# Side-chain swaps in a minibinder for a thioredoxin domain-containing protein

The target is a thioredoxin domain-containing protein from Candidatus Methanomassiliicoccus intestinalis, or possibly one domain of it.

Target sequence: MSKNLEVGEPVPDFELPEASTDTIRLSDVYSSHTTVLAFYQSDFGMMCTVEFMKLTEMYPQFKDLGVQILGISTNSMFTHAGWKTRIMIPFPLLADFDASVTELYGVLEGDIGYLEGRSKRAIFVINKEGILVYKWVTDNPALEPDYDKILTVCKNMSD

Starting minibinder: MSLLEKMRAIVDSANLNNPEDWDKFVDRLYEAIRGDEELTEEFFEIFDRVLELLRERERKKEQ

However plausible they look, all structures and binding effects here are computed, not measured.

## P19Q and D48Y

What's the verdict on P19Q with D48Y, relative to the starting design? Unfavorable: predicted binding is weaker, so the starting design remains the template, our best design so far.

Binder P19, in helix 2, has no steady target contact, while D48, in helix 3, forms a salt bridge with target R86. Tyrosine cannot supply that negative charge, a plausible cause, but the swaps come together and the variant cannot be reliably placed on the target.

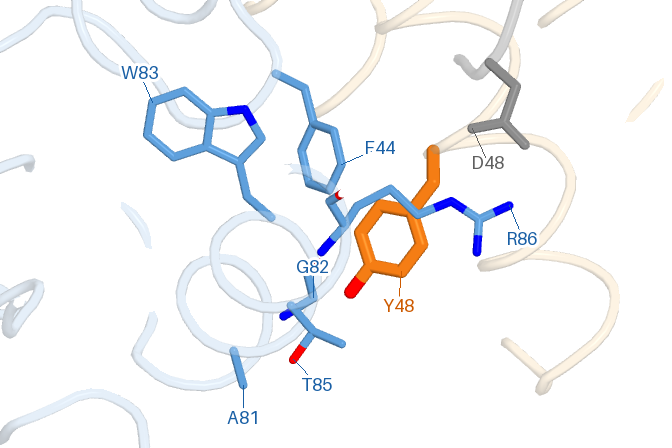
D48Y overlaid on the earlier pose near target W83 and R86, with the old side chain gray, the new one orange and target residues blue. These views use one predicted model apiece and draw its polar contacts as dashes; the discussion ignores those that don't recur across predictions.

## K61M

Is the effect of K61M on affinity positive, negative or null? Null, by prediction, and the template stays.

Late in helix 3, binder K61 pairs with target E144. Methionine gives up that salt bridge and finds no lasting partner, while binder L16 gains contact with target M46. The bridge appears dispensable, as solvent-exposed charge pairs often are.

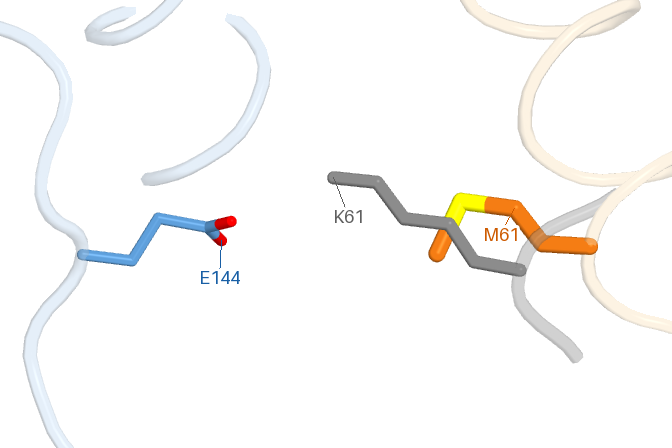
K61M beside target E144.

## Y30N

Would Y30N hurt how this binder sticks? No, it is predicted to help, and the variant becomes the template.

In helix 2, binder Y30 only grazes target R118. The smaller asparagine hydrogen-bonds to target S42, and binder L16 settles against target M46. Perhaps the tyrosine ring is an awkward fit beside this target loop.

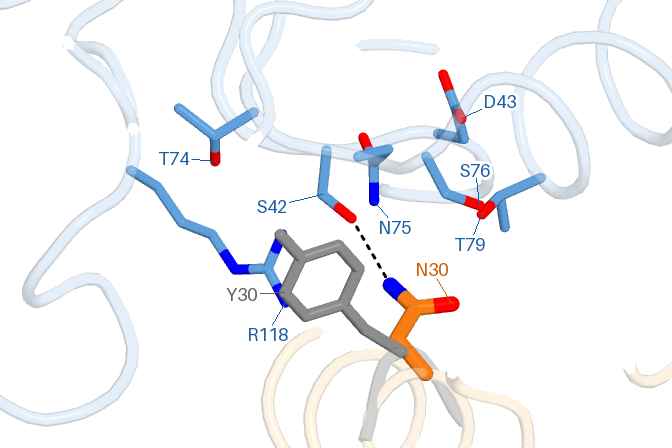
Y30N with target S42, D43, N75 and R118.

## N30E and F47Y

Is a variant with N30E and F47Y a stronger or weaker candidate? Neither; its computed binding is about equivalent, and we keep the template.

Binder E30 trades the hydrogen bond to target S42 for bonds to the backbone of target M46 and M47. In helix 3, binder Y47 retains the phenylalanine's packing against target F44, W83, R86 and I87, and hydrogen-bonds to target T49 and W83. The pose also shifts, bringing binder F25, V26 and L29 onto target M46 in place of L16 and P19. Gains and losses may cancel.

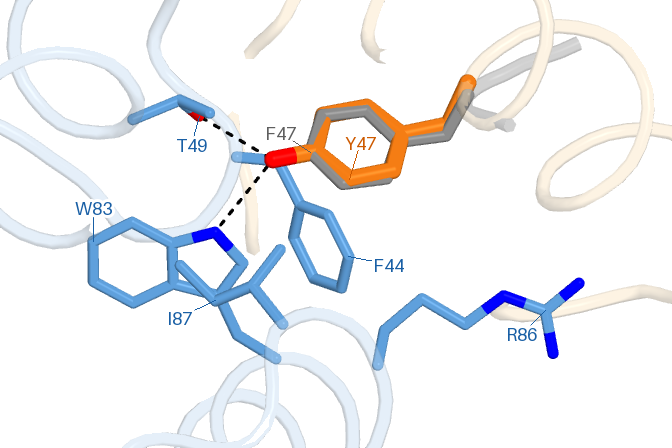
F47Y among target F44, T49, W83, R86 and I87.

## K24E

Does the K24E variant bind more or less avidly than the template? About equally, the prediction says, so it is not adopted.

Binder K24, in helix 2, lies against target Y114, whereas glutamate makes no steady contact. The binder shifts, losing E20's contact with target Y114 and placing V26, L29 and N30 at target M46. Helix 2 seems to have alternative, comparable seats.

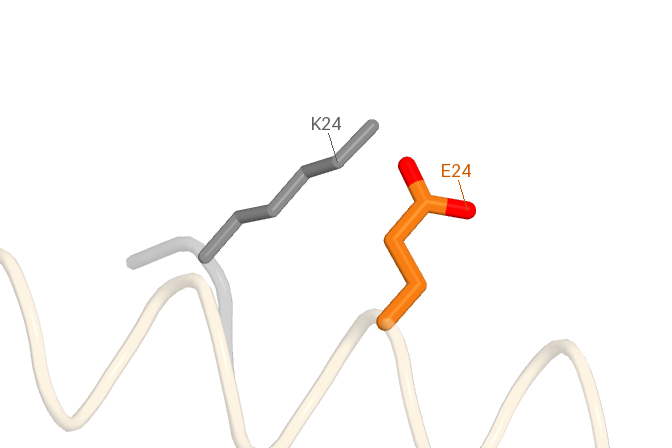
K24E, with the old binder overlaid on the new pose and no target residue near enough to draw.

## P19Q and E62R

How do P19Q and E62R fare together? Favorably: predicted binding is stronger, and both enter the template.

Binder P19 now rests on target M46, a contact glutamine gives up. At the end of helix 3, E62 sits near the like-charged target E57, but R62 sits near the like-charged target K54. The pose shifts so that binder V26 and L29 meet target M46 and N30 bonds to its backbone. K24E gives a similar shift without benefit, so the contacts leave this gain unexplained. Still, P19Q is tolerated here, which casts suspicion on D48Y in the earlier pair.

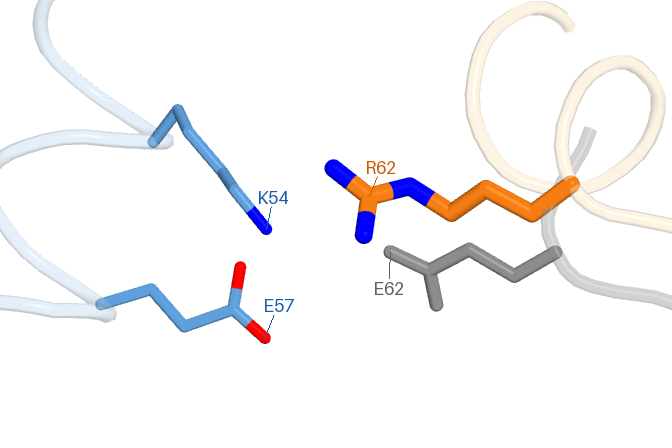
E62R near target K54 and E57.

## F43I and F44E

Do F43I and F44E have a positive, negative or null effect? Strongly negative, by prediction, with no dependable pose; the template stands.

Both of these helix 3 phenylalanines press on the target's own F44, and binder F44 also covers target G82 and R86. Glutamate might seem a good partner for that arginine, but burying a charge against a nonpolar surface is costly. Losing both rings probably dismantles a central hydrophobic contact, though we cannot apportion the damage.

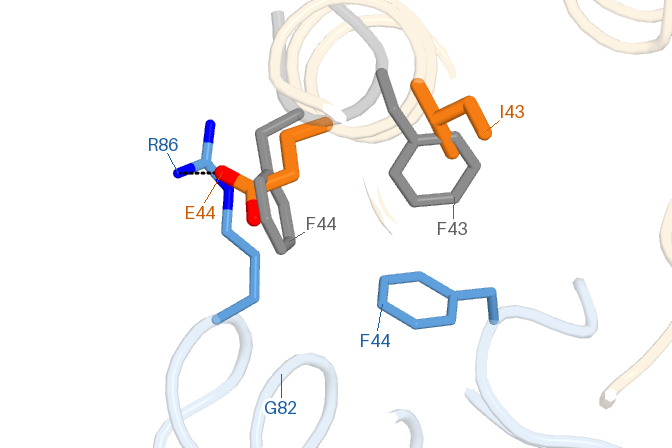
Binder swaps F43I and F44E beside target F44, G82 and R86.

## V50E and K61G

Would V50E with K61G hurt binding? Yes, it is predicted to hurt badly, and neither is kept.

In this template, binder V50 touches target M46, and K61 pairs with target E144. The variant has no reliable pose. Since K61M loses that bridge harmlessly, the likelier problems are a charge beside the greasy methionine or a glycine that loosens helix 3.

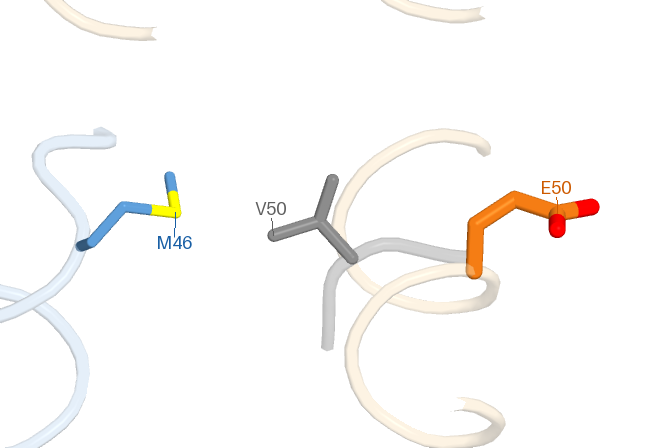
Binder swap V50E overlaid on the earlier pose beside target M46.

## R34W and E58R

Do R34W and E58R make a stronger or weaker candidate? Much weaker, the modelling suggests, so the template is unchanged.

Binder R34, in the loop after helix 2, makes a backbone hydrogen bond to target R118. Binder E58, in helix 3, touches target V50 and lies near the like-charged target E144. Reversing that charge looks attractive, and tryptophan could in principle keep a backbone bond. Yet no convincing pose emerges, and the old contacts do not say why.

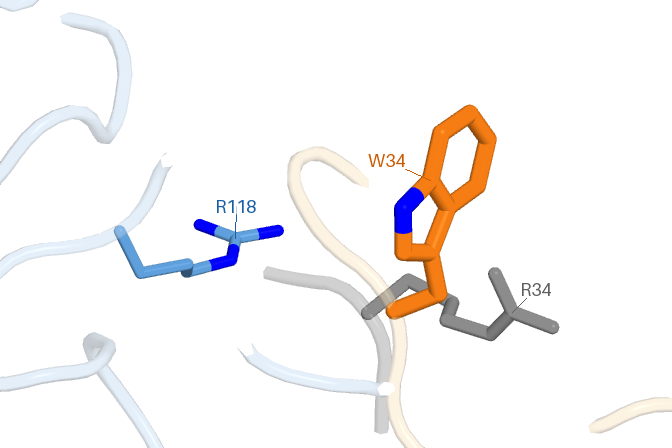
R34W beside target R118.

## I33V and L51N

With I33V and L51N, does the binder hold more or less avidly? Far less avidly, as computed, and we discard both.

Binder I33, in helix 2, contacts target F44, while L51, in helix 3, contacts target I87. Valine merely trims a nonpolar side chain, but asparagine offers a polar amide to a hydrocarbon surface. That makes L51N the likelier culprit, though the variant has no trustworthy pose to inspect and neither swap is isolated.

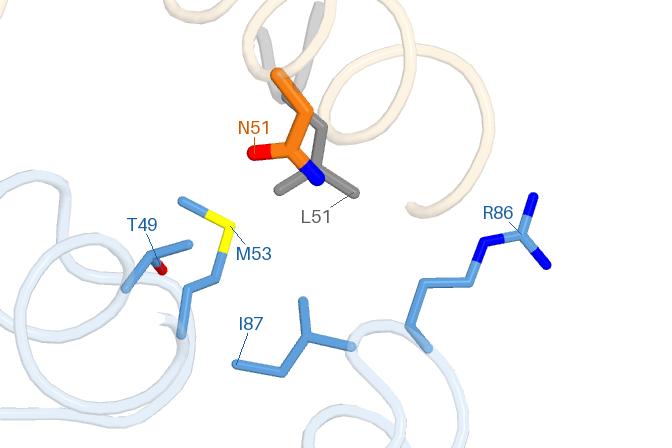
L51N overlaid on the earlier pose near target T49, M53, R86 and I87.

## L54K

What's the verdict on L54K? Very unfavorable: predicted binding is much weaker, and the leucine stays.

Binder L54, in helix 3, leans on target T49, in a helix that also presents M46, V50 and M53. This swap alone leaves the complex without a credible pose. Presumably that largely nonpolar surface cannot repay lysine for the water it would have to shed.

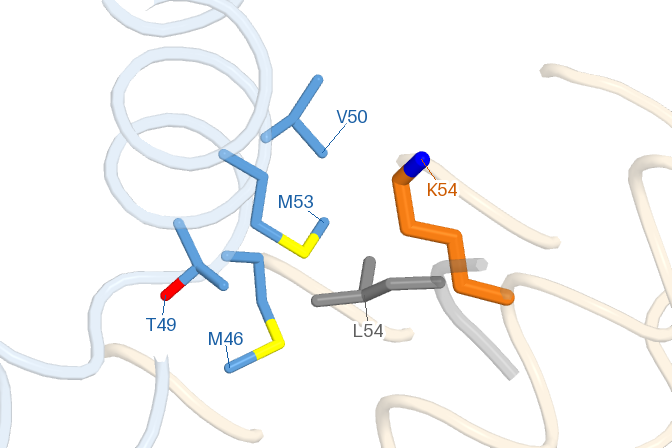
Binder swap L54K overlaid on the earlier pose near target M46, T49, V50 and M53.

## E31K and F47Y

Is the combined effect of E31K and F47Y positive, negative or null? Essentially null in the prediction; the template carries on.

At binder position 31, in helix 2, lysine rests on target Y114 just as glutamate does. Binder F47 here contacts target F44 and W83; tyrosine adds packing on target R86 and I87 and hydrogen bonds to target T49 and W83. Again these bonds bring no net gain, perhaps because they only replace the hydroxyl's bonds to water.

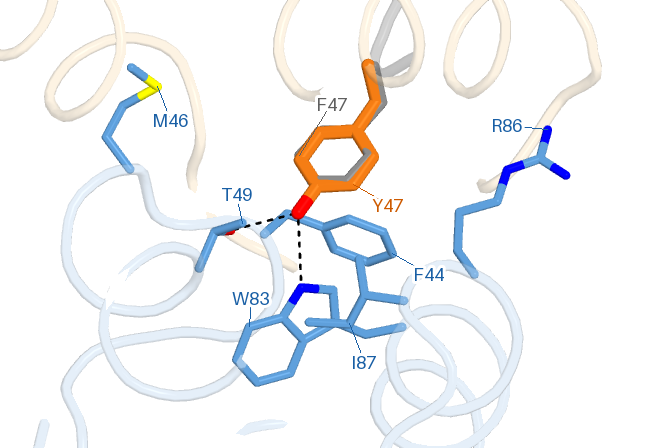
F47Y with target F44, M46, T49, W83, R86 and I87.

## N30E and E31G

Would N30E with E31G hurt the binder's grip? Yes, it is expected to, so neither goes forward.

Binder N30 bonds to the backbone of target M46 and touches target M46 and Y114. Glutamate keeps that bond and adds one to target M47, but no longer touches Y114, and neither does binder G31. Because N30E also appears in a neutral pair, the helix-weakening glycine is the more natural suspect.

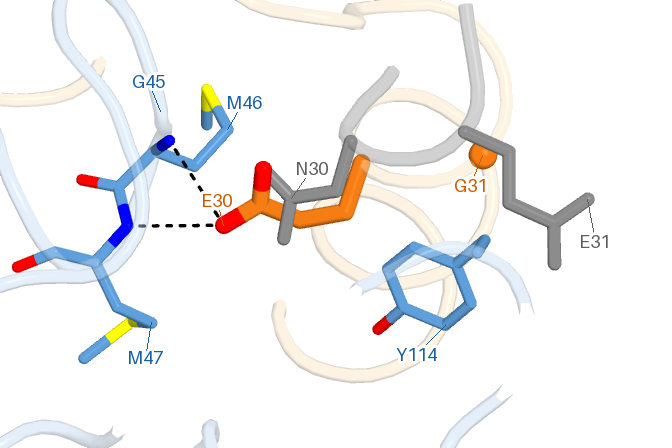
N30E and E31G near target G45, M46, M47 and Y114.

## N30S

Is the N30S variant a stronger or weaker candidate? Neither; it is predicted to be about equivalent, and the template keeps asparagine.

The shorter serine loses the hydrogen bond to the backbone of target M46 and only brushes target M46 and Y114. Meanwhile, binder F25 and V26 gain contacts with target M46 and M47, respectively. The asparagine's bond seems replaceable.

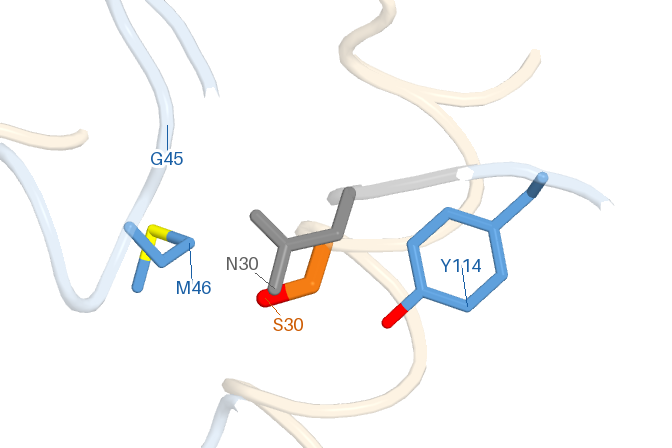
N30S near target G45, M46 and Y114.

## L51V

Does the L51V variant bind more or less avidly? More avidly, by prediction, and it becomes the template.

Valine preserves the leucine's contact with target I87, but the binder repositions. Its V26, L29 and N30 leave target M46, while L16 and Q19 move onto it, and Q19 hydrogen-bonds to the backbone of target P141. A smaller side chain that stays nonpolar, unlike asparagine, may let the helices seat better.

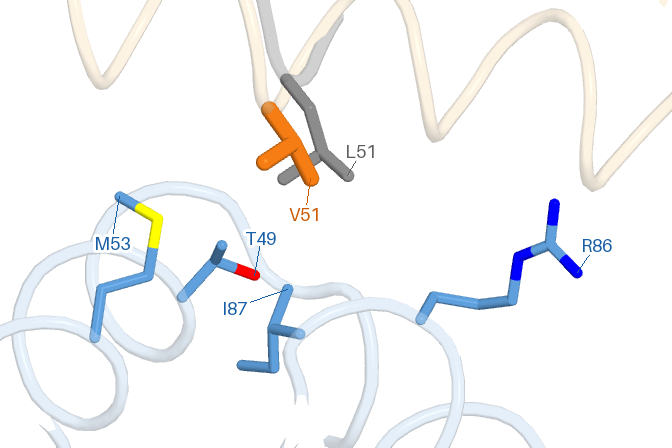
L51V near target T49, M53, R86 and I87.

## N30L

What's the verdict on N30L? Favorable: modelled binding strengthens, and leucine joins the template.

In the current pose, binder N30 again hydrogen-bonds to target S42. Leucine gives this up to lie against target F44, joining the nonpolar side chains around that ring. Together with the serine result, this suggests that position 30 needs no hydrogen bond, and that the benefit of Y30N may lie in shedding the bulky ring.

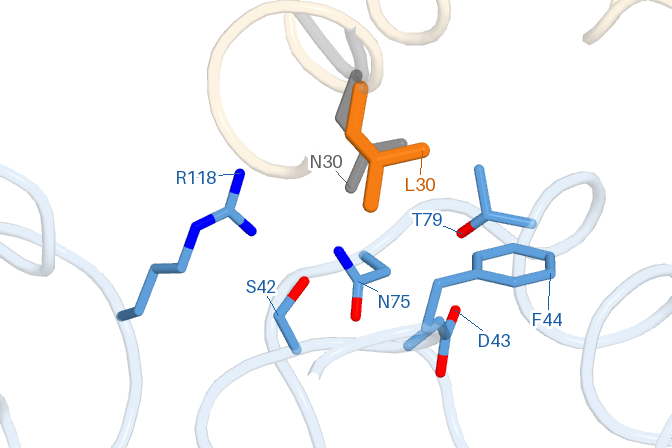
N30L near target S42, D43, F44 and R118.

## N18A and V50L

Are N18A and V50L together positive, negative or null for affinity? Positive, according to the prediction, and both are carried forward.

Neither binder N18, in the loop before helix 2, nor binder V50 has a steady target contact in this template. Their replacements each just graze target M46, while binder L16 loses it. Such faint contacts explain little. Leucine favors helices more than valine does, which might help, but neither swap is tested alone.

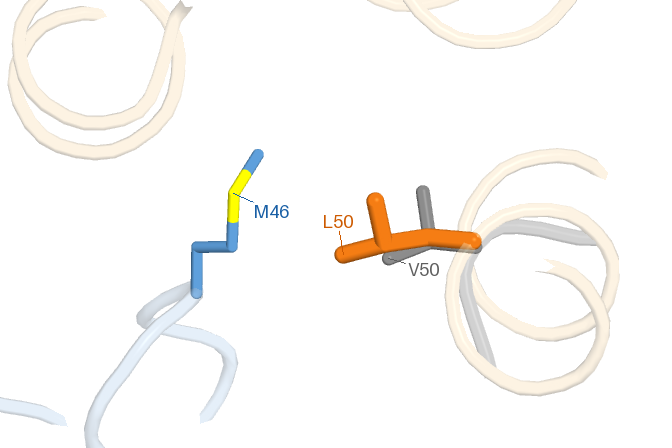
Binder swap V50L beside target M46.

## T40I and F44L

Would T40I with F44L hurt binding? No, the prediction shows no real effect, and the template is retained.

Binder position 40, in the loop before helix 3, has no steady target contact with either side chain. Binder L44 keeps the phenylalanine's contacts with target F44 and R86 but loses target G82. The binder also loses E31's salt bridge to target R118, R34's contact with target F97 and L39's with target F44. Nonpolar bulk seems to suffice at position 44, even without a ring.

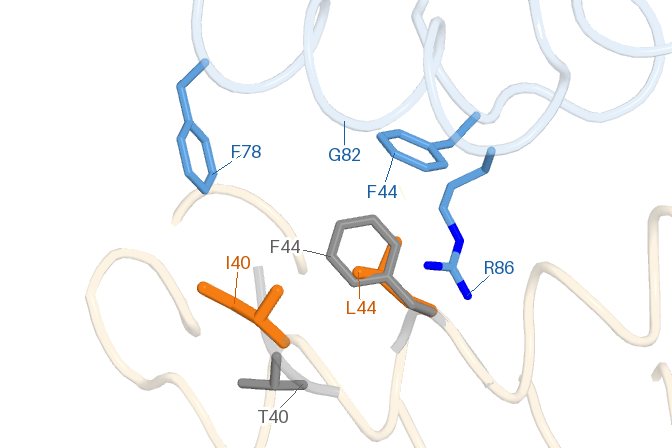
Binder swaps T40I and F44L, with target F44, F78, G82 and R86.

## What this target wants from a binder

The best design carries N18A, P19Q, Y30L, V50L, L51V and E62R. It is predicted to bind far better than the start, with a confidently modelled interface.

Final sequence: MSLLEKMRAIVDSANLNAQEDWDKFVDRLLEAIRGDEELTEEFFEIFDRLVELLRERERKKRQ

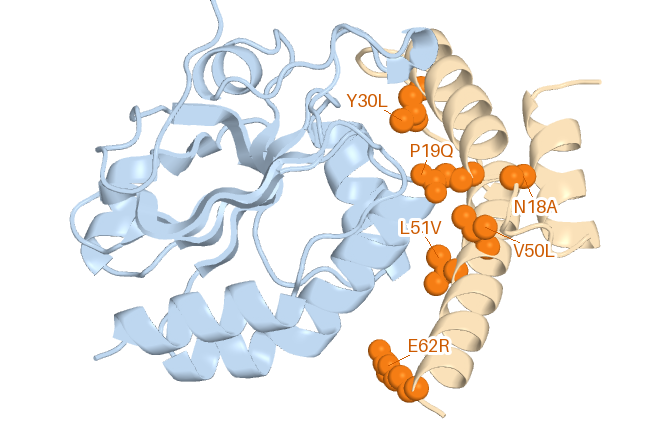
The final complex, with the target pale blue, the binder pale orange and side chains that differ from the start as orange spheres.

Above all, the predictions favor nonpolar cover for target F44 and the neighboring helices. Binder V26, L39, F43, F44 and F47 surround that ring, and F47 also reaches target T49, W83, R86 and I87. Binder position 44 appears to accept leucine, and 47 tyrosine. The preferred choices are valine at binder position 51, against target I87, leucine at 54, against target M46, T49, V50 and M53, and leucine at 30.

Polar contacts frame this core. Binder W22 and D23 hydrogen-bond to the backbone of the target's F44–M46 stretch, and Q19 to that of target P141. Binder D27 and E31 pair with target R118, R62 with target E57, and D48 with target R86. That last bridge looks worth keeping, whereas binder K24 and K61 seem replaceable.

The predictions argue most clearly against lysine at binder position 54. Less certainly, since the evidence comes from paired swaps, they disfavor charged or polar side chains at binder positions 44, 50 and 51, and glycine within the helices. Extra hydrogen bonds alone bring no dependable predicted gain, so the nonpolar fit comes first.